# Nanobody substitutions against a Bacteroidota cyclase

The target was a cyclase from Bacteroidota, possibly a single domain of the protein.

Target sequence: MRSFSSSNEFHIFNINKPKKIKMNVIIKVSMANYDAWKEEFDNHAERAAVCDESKTTVGKVDETSCIVMLYDVDMKGMQELMGSEFMITLSEKMQIVNDEMHSFAPLQP

The site combined a largely helical stretch, from Met75 to Glu92, with a strand running from Val97 to Ser103. It offered methionines and valines for packing, alongside several acidic side chains.

The binder was a 121-residue nanobody, numbered here sequentially rather than by an antibody scheme.

Starting sequence: QVQLVESGGGMVQPGGSLRLSCAASGFLFELSPMSWVRRAPGKGPEWVSTISPPGSRTSYAESVEGRFTISRDNAKNTLYLQMNSLKPEDTALYYCAKNLIRGSIQDRSYWGQGTQVTVSS

Here is the predicted structure of the unmutated complex.
Amino acid sequence: MRSFSSSNEFHIFNINKPKKIKMNVIIKVSMANYDAWKEEFDNHAERAAVCDESKTTVGKVDETSCIVMLYDVDMKGMQELMGSEFMITLSEKMQIVNDEMHSFAPLQP
Amino acid sequence: QVQLVESGGGMVQPGGSLRLSCAASGFLFELSPMSWVRRAPGKGPEWVSTISPPGSRTSYAESVEGRFTISRDNAKNTLYLQMNSLKPEDTALYYCAKNLIRGSIQDRSYWGQGTQVTVSS
């Protein structure tokens, strides 16, 4: 019953490619000045590229804080971005603090 | 609820080595910069080291640079501190810390219970 080697063929054929890790992320953000932060946020192409920017939502809380919701986030790309020299420099310049950062369930279709 | 649990402390002789671990849960560890802070007897908290979320950038207090190495394993939600060439002045309670940011250190940081490191002849 081993003439086909079908387990070998199924094993090779069934090698799954790694799935992209995608998460939705909610962030409570503080900054020195919301308007300046929002202009920089809206123009940040590298950040926009690591999520579904068509769904990105920002809720202003006051002149120094907001809530950001990011959808379908490329977690590896976001790790690299948040550790980048650009983000470190920007955070110092604008006094950006990610006070809370959590994942949340995808919205129902 | 953020939880940080340090371990790996102990007593060693000068010149010895220890490796500290910190198990993290309750937050997105892989997107968070993480730090080690220590408190020596009779002194306030002292920043030791910080590591970026992907682990690609590290920084150290001058007093430990060249002797200590910070690292992280994002798959295991674990932060590490390898301590070599230990000196009596390294004796302290060591904490791992989340949200340790310049100008906001005490108001927005989460710390574990700490693990004791004692260096004595």
């Amino acid at each position: 019953m081993r003439s086909f080697s079908s387990s070998n063929e199924f094993h090779i054929f069934n090698i799954n490619k790694p799935k992209k890790i995608k998460m939705n992320v909610i962030i409570k953000v503080s900054m020195a000045n919301y308007d300046a932060w929002k202009e920089e946020f809206d123009n940040h192409a590298e950040r926009a590229a690591v999520c579904d920017e068509s769904k990105t939502t920002v809720g202003k809380v006051d002149e120094t804080s907001c809530i950001v919701m990011l959808y379908d986030v490329d977690m590896k790309g976001m790790q690299e971005l948040m550790g980048s020299e650009f983000m470190i420099t920007l955070s110092e310049k604008m006094q950006i603090v990610n006070d809370e950062m959590h994942s949340f369930a995808p919205l129902q279709p | 609820q953020v939880q940080l649990v340090e371990s790996g402390g102990g007593m060693v002789q000068p010149g010895g080595s220890l490796r500290l671990s910190c198990a993290a849960s309750g937050f997105l560890f892989e997107l968070s910069p993480m730090s080690w802070v220590r408190r020596a007897p009779g002194k306030g908290p002292e920043w030791v080291s910080t590591i970026s979320p992907p682990g690609s950038r590290t920084s150290y207090a001058e007093s430990v640079e060249g002797r200590f190495t910070i690292s992280r394993d994002n798959a295991k939600n674990t932060l590490y501190l390898q301590m070599n060439s230990l000196k009596p002045e390294d004796t302290a309670l060591y904490y791992c810390a989340k949200n340790l940011i310049r100008g906001s250190i005490q108001d927005r940081s989460y710390w574990g219970q700490g693990t004791q490191v004692t260096v004595s002849s």

In the binder's first binding loop, CDR1, Leu28 and Leu31 lay against target Met101 and its neighbors. Binder Arg57 in CDR2 and Arg102 and Arg108 in CDR3 formed salt bridges with target Glu85, Glu92 and Asp99, respectively.

Each design was built on and compared with the best so far, called the template. All structures and binding effects were computed, and none was tested experimentally.

## Glu30 to Asp

Binder Glu30, in CDR1, rested against target Met75 and Gln79 and hydrogen-bonded to the latter. The design carrying Asp underperformed the template in predicted binding. It had no reliable pose, so it can only be inferred that the shorter side chain fell short of those partners.

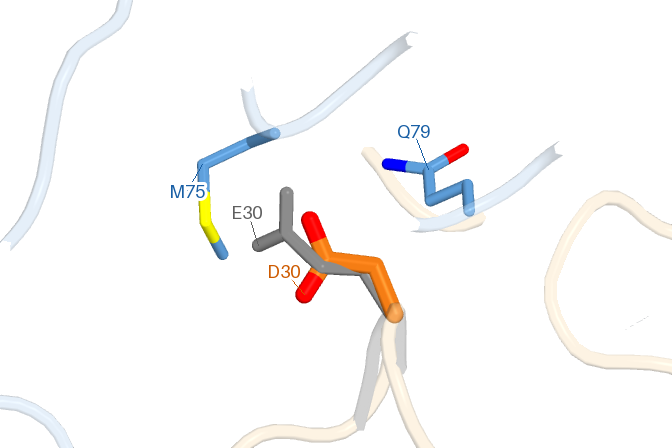
Glu30 to Asp overlaid on the template's pose, with the old side chain gray, the new one orange, and target Met75 and Gln79 blue. Throughout, dashed lines are the polar contacts of just the one model drawn; the text counts only contacts that most of the models share.

## Lys98 to Arg

Binder Lys98, at the base of CDR3, only grazed target Asp99. With Arg in its place, the verdict was a predicted gain, and this design became the template. Arg98 hydrogen-bonded to the backbone of target Asp99, probably helped by its longer reach. Further along the loop, binder Ile101 gained contact with target Glu92, and binder Arg102 with target Ile88 and Thr89.

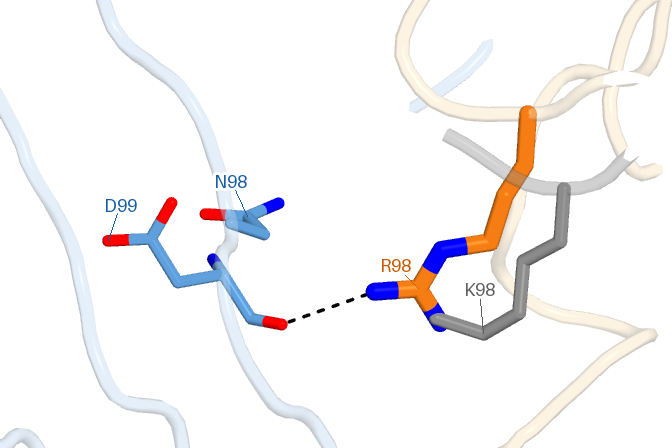
Lys98 to Arg beside target Asn98 and Asp99.

## Gly26 to Gln and Asn99 to Met

Binder Gly26, in CDR1, brushed target His102, while binder Asn99, in CDR3, lay against target Val97. When Gln and Met replaced them, predicted affinity fell sharply. No dependable pose emerged. Lost glycine flexibility or crowding by methionine could have been responsible, but neither substitution was tried alone.

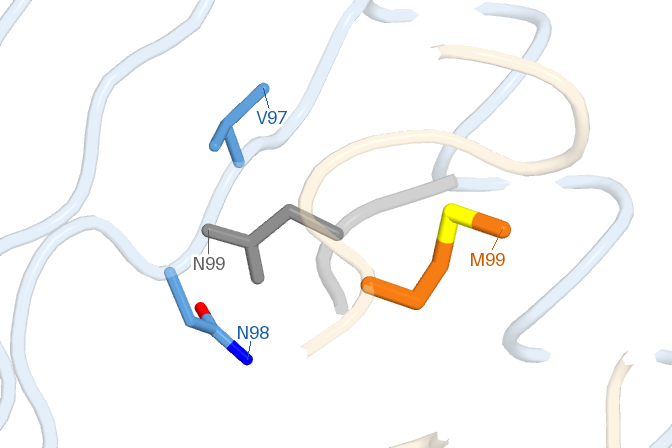
Asn99 to Met beside target Val97 and Asn98.

## Leu31 to Ile and Ile101 to Leu

Binder Leu31 nestled among target Met75, Met78, Gln79 and Met101, and binder Ile101 touched target Glu92. With each exchanged for its isomer, the complex was predicted to form far less readily. The binder could not be placed with confidence. Both substitutions preserved hydrophobicity, which suggested that branching mattered at one or both positions.

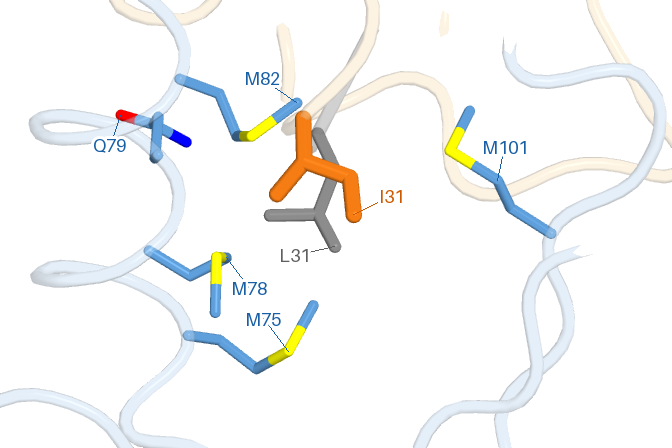
Leu31 to Ile among target Met75, Met78, Gln79, Met82 and Met101.

## Arg98 to Trp

Binder Arg98 had hydrogen-bonded to the backbone of target Asp99. Checked computationally, Trp looked like an upgrade, and it was carried forward. Its ring lay against target Met101, while binder Asn99 gained a hydrogen bond to the backbone of target Asn98 and binder Ile101 met target Val97. Nonpolar packing and a better-seated CDR3 apparently outweighed the lost arginine bond.

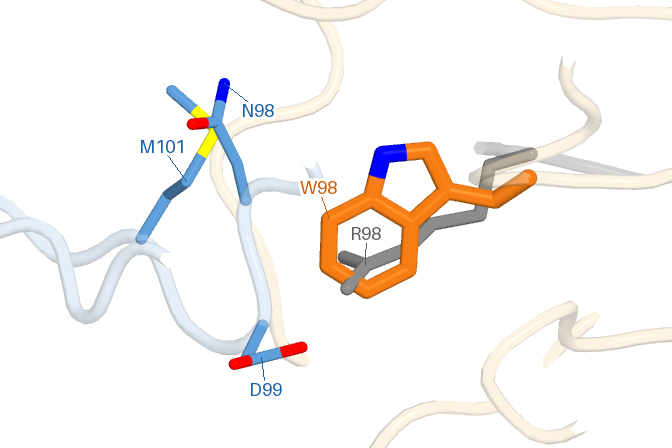
Arg98 to Trp beside target Asn98, Asp99 and Met101.

## Ser32 to Asp

Binder Ser32, in CDR1, made only glancing contact with target Met101. The Asp design fell far behind the template in predicted binding and yielded no trustworthy pose. A carboxylate so close to methionine may have had to shed water without finding a compensating partner.

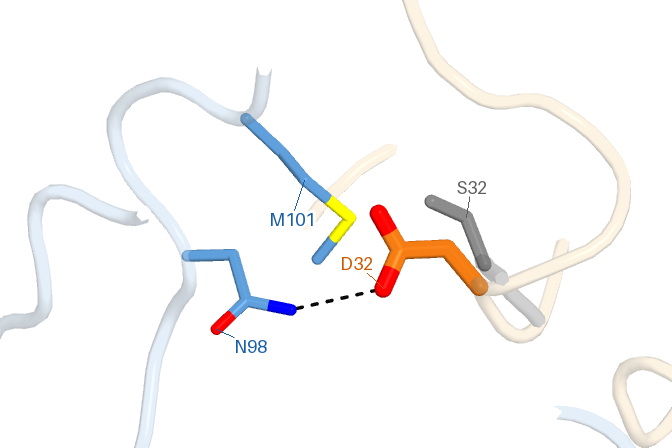
Ser32 to Asp near target Asn98 and Met101.

## Pro54 to Leu and Gln106 to Asn

Binder Pro54, in CDR2, sat against target Gln79 and Glu80, while binder Gln106, in CDR3, had no lasting target contact. The verdict on Leu and Asn together was a predicted gain, and both entered the template.

Leu54 kept proline's partners, and Asn106 skimmed target Val97. Binder Glu30 now made a backbone hydrogen bond with target Gln79 in place of its earlier bond. Leucine may have fitted the helix surface better, although the credit could not be assigned to either substitution.

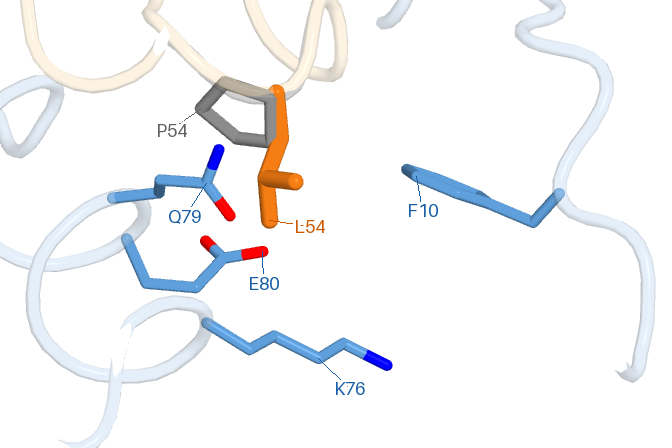
Pro54 to Leu near target Lys76, Gln79 and Glu80, with the old binder overlaid on the new pose.

## Leu54 to Tyr

Binder Leu54 lay across target Gln79 and Glu80. When Tyr was put there, predicted affinity fell, so Leu stayed. Tyrosine retained target Gln79 but exchanged Glu80 for Lys76, suggesting that the larger ring had shifted to a less favorable spot along the helix.

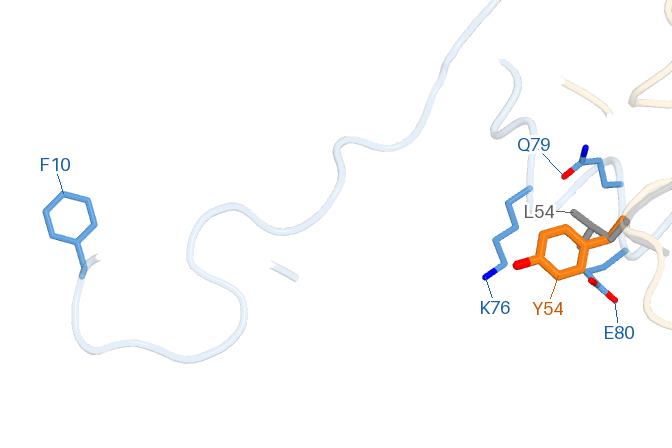
Leu54 to Tyr near target Phe10, Lys76, Gln79 and Glu80.

## Leu28 to Thr

Binder Leu28 contacted target Val25, Met101 and His102 and shared a backbone-to-backbone hydrogen bond with Met101. With Thr, the complex was expected to form about as readily, and the template kept Leu.

Thr28 preserved that bond and the Met101 packing. It gave up target Val25 and His102 but added hydrogen bonds to the backbones of target Met101 and Ser103 and to the Ser103 side chain. The polar gains seemed to offset the lost packing.

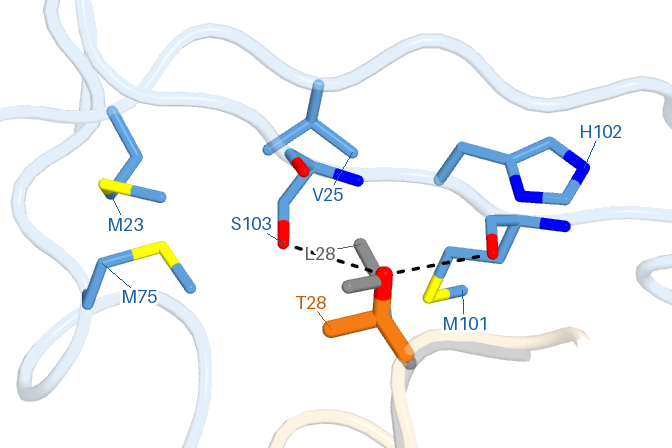
Leu28 to Thr beside target Val25, Met101, His102 and Ser103.

## Leu31 to Asn

Binder Leu31 occupied the patch formed by target Met75, Met78, Gln79 and Met101. In the calculations, Asn looked like a severe downgrade, and its pose was uncertain. A polar amide was probably a poor substitute for leucine's hydrocarbon among the methionines, despite its similar outline.

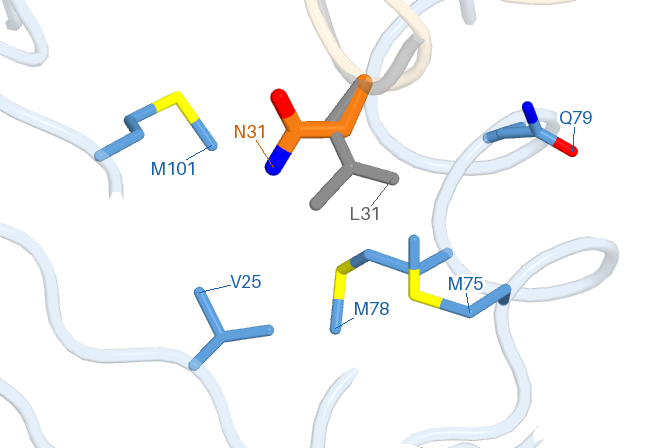
Leu31 to Asn overlaid on the template's pose, among target Met75, Met78, Gln79 and Met101.

## Pro53 to Glu

Binder Pro53, in CDR2, pressed against target Gln79, Met82 and Gly83. The design carrying Glu greatly underperformed the template in predicted binding. No convincing arrangement was found. The substitution may have both loosened the loop and forced a charge into a close-fitting, largely nonpolar contact.

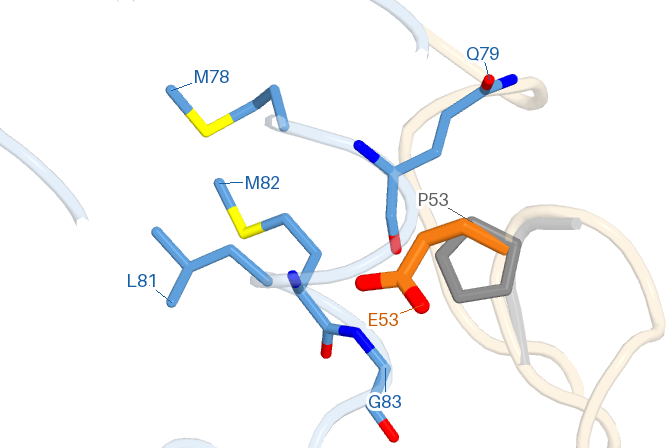
Pro53 to Glu overlaid on the template's pose, near target Gln79, Met82 and Gly83.

## Ser59 to Tyr and Arg102 to His

Binder Ser59, in CDR2, had no consistent target partner. Binder Arg102 formed salt bridges with target Glu85 and Glu92, lay along Ile88 and Glu92, and hydrogen-bonded to Thr89. For Tyr and His together, the verdict was a large predicted loss.

His102 kept only the packing against target Glu92. Tyr59 hydrogen-bonded to target Glu85 and touched Ile88, and binder Arg57 met target Ser84. Losing the Arg102 network was the likeliest cause, though that substitution was not isolated.

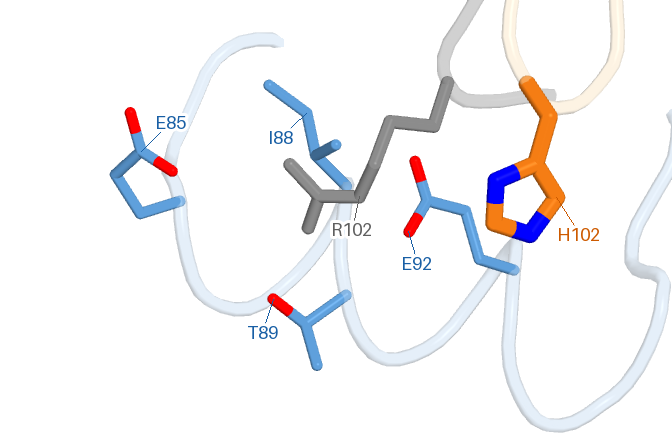
Arg102 to His facing target Glu85, Ile88, Thr89 and Glu92.

## Ser52 to Arg

Binder Ser52, in CDR2, only just reached target Gly83. When Arg went in, predicted affinity dropped steeply. Arg52 hydrogen-bonded to the backbone of target Gly83, lay against Gly83 and Ile88, and formed a salt bridge with Glu85. However, binder Arg102 lost its contact with target Ile88, so the two arginines may have competed for one surface.

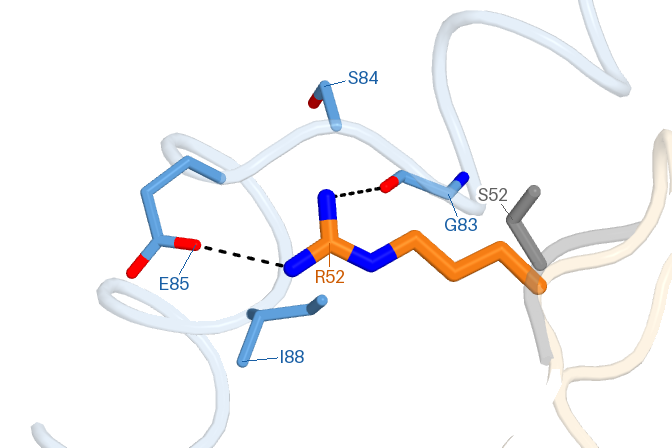
Ser52 to Arg beside target Gly83, Ser84, Glu85 and Ile88.

## Ser56 to Gln and Ser59 to Leu

Neither of these binder CDR2 serines touched the target persistently. With Gln and Leu in their places, the complex was predicted to form much less readily. The new residues also lacked stable partners, and binder Arg102 again lost target Ile88. An indirect effect on loop shape was possible, but the contacts did not explain so large a decline.

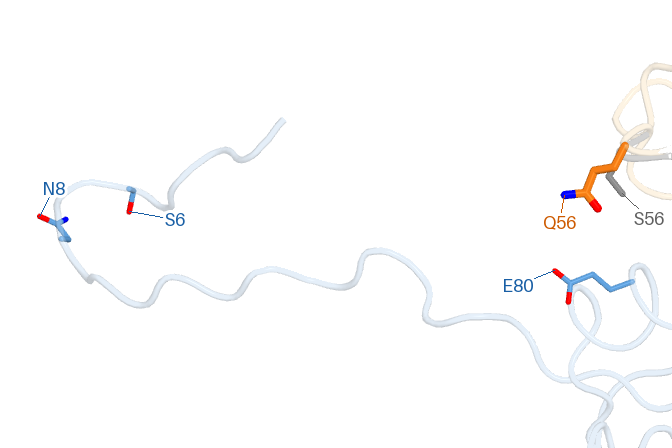
Ser56 to Gln with target Ser6, Asn8 and Glu80.

## Ser56 to Leu and Arg57 to Ile

Binder Ser56 had no regular partner, and in this template binder Arg57 merely skirted target Gly83, Ser84 and Glu85. Once modeled, the Leu and Ile pair looked like a major downgrade. Leu56 found no lasting contact, and Ile57 grazed target Gly83. The contacts explained little, although removing a positive charge near target Glu85 may have contributed.

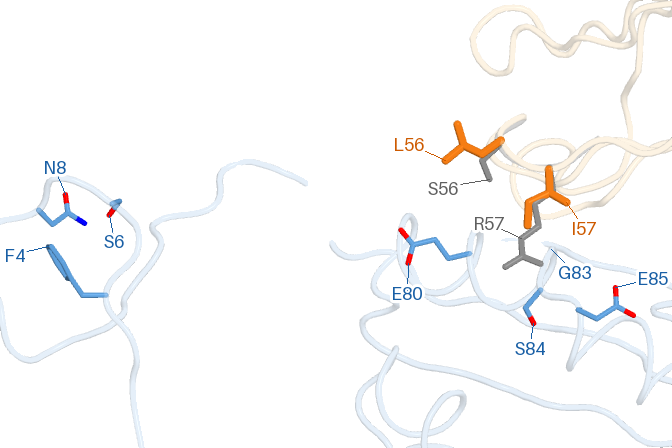
Ser56 to Leu and Arg57 to Ile with target Glu80, Gly83, Ser84 and Glu85.

## Leu28 to Trp

Binder Leu28 still rested on target Val25, Met101 and His102, with its backbone bonded to that of Met101. The design carrying Trp trailed the template by a wide margin in predicted binding. Trp28 touched target Met75, Met101 and Ser103, but the backbone bond shared by Leu and Thr was gone. The bulky ring probably pushed CDR1 away from the strand.

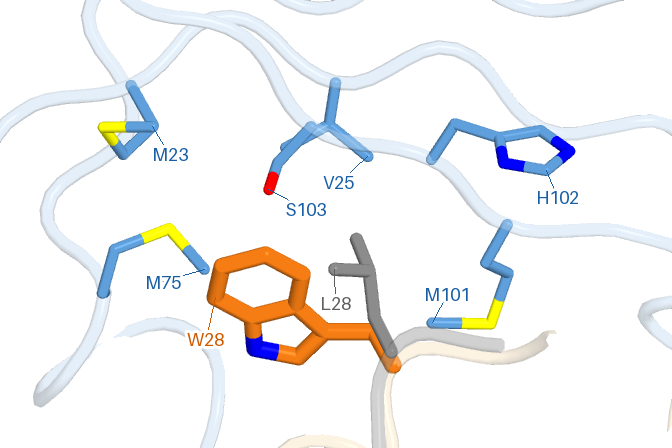
Leu28 to Trp among target Val25, Met75, Met101, His102 and Ser103.

## Pro54 to Leu, Lys98 to Trp and Gln106 to Asn combined

The best design carried these three substitutions. Its predicted binding was far better than that of the starting nanobody, and its interface was modeled with confidence.

Final sequence: QVQLVESGGGMVQPGGSLRLSCAASGFLFELSPMSWVRRAPGKGPEWVSTISPLGSRTSYAESVEGRFTISRDNAKNTLYLQMNSLKPEDTALYYCAWNLIRGSINDRSYWGQGTQVTVSS

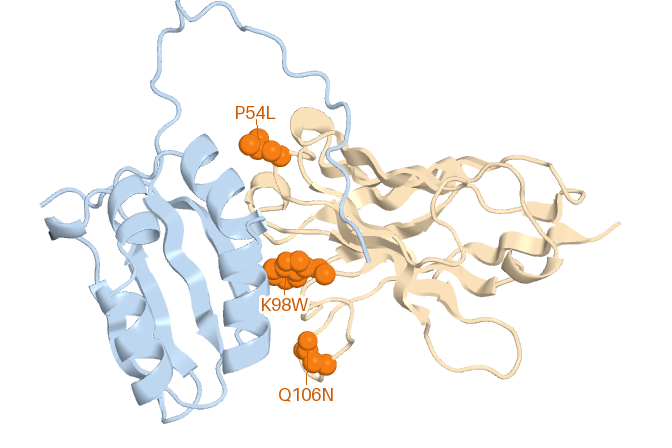
The final complex, with the target pale blue, the binder pale orange, and the substituted Leu54, Trp98 and Asn106 side chains as orange spheres.

## What the predictions favored

The predictions favored nonpolar binder side chains on the target's methionine-rich face: Leu31 among Met75, Met78 and Met101, Trp98 against Met101, and Pro53 against Met82. Leu was preferred to Tyr at binder position 54. Position 28 accepted Leu or Thr, both modest in size and both preserving the backbone bond to target Met101.

Around that core, the best model placed binder Asn99 and Ile101 against target Val97 and binder Glu30 against target Met75. Arginines served the acidic surface, with binder Arg102 bridging target Glu85 and Glu92 and binder Arg108, which was never varied, pairing with target Asp99.

In the binder, the predictions disfavored Asn at 31, acidic residues at 32 and 53, shortening Glu30, Trp at 28 and Arg at 52. Substitutions at 26, 56, 57, 59, 99, 101 and 102 fared badly but were tried only in pairs, so their individual costs remained uncertain. Added contacts tended not to help when they displaced the CDR1 backbone bond or part of the Arg102 network.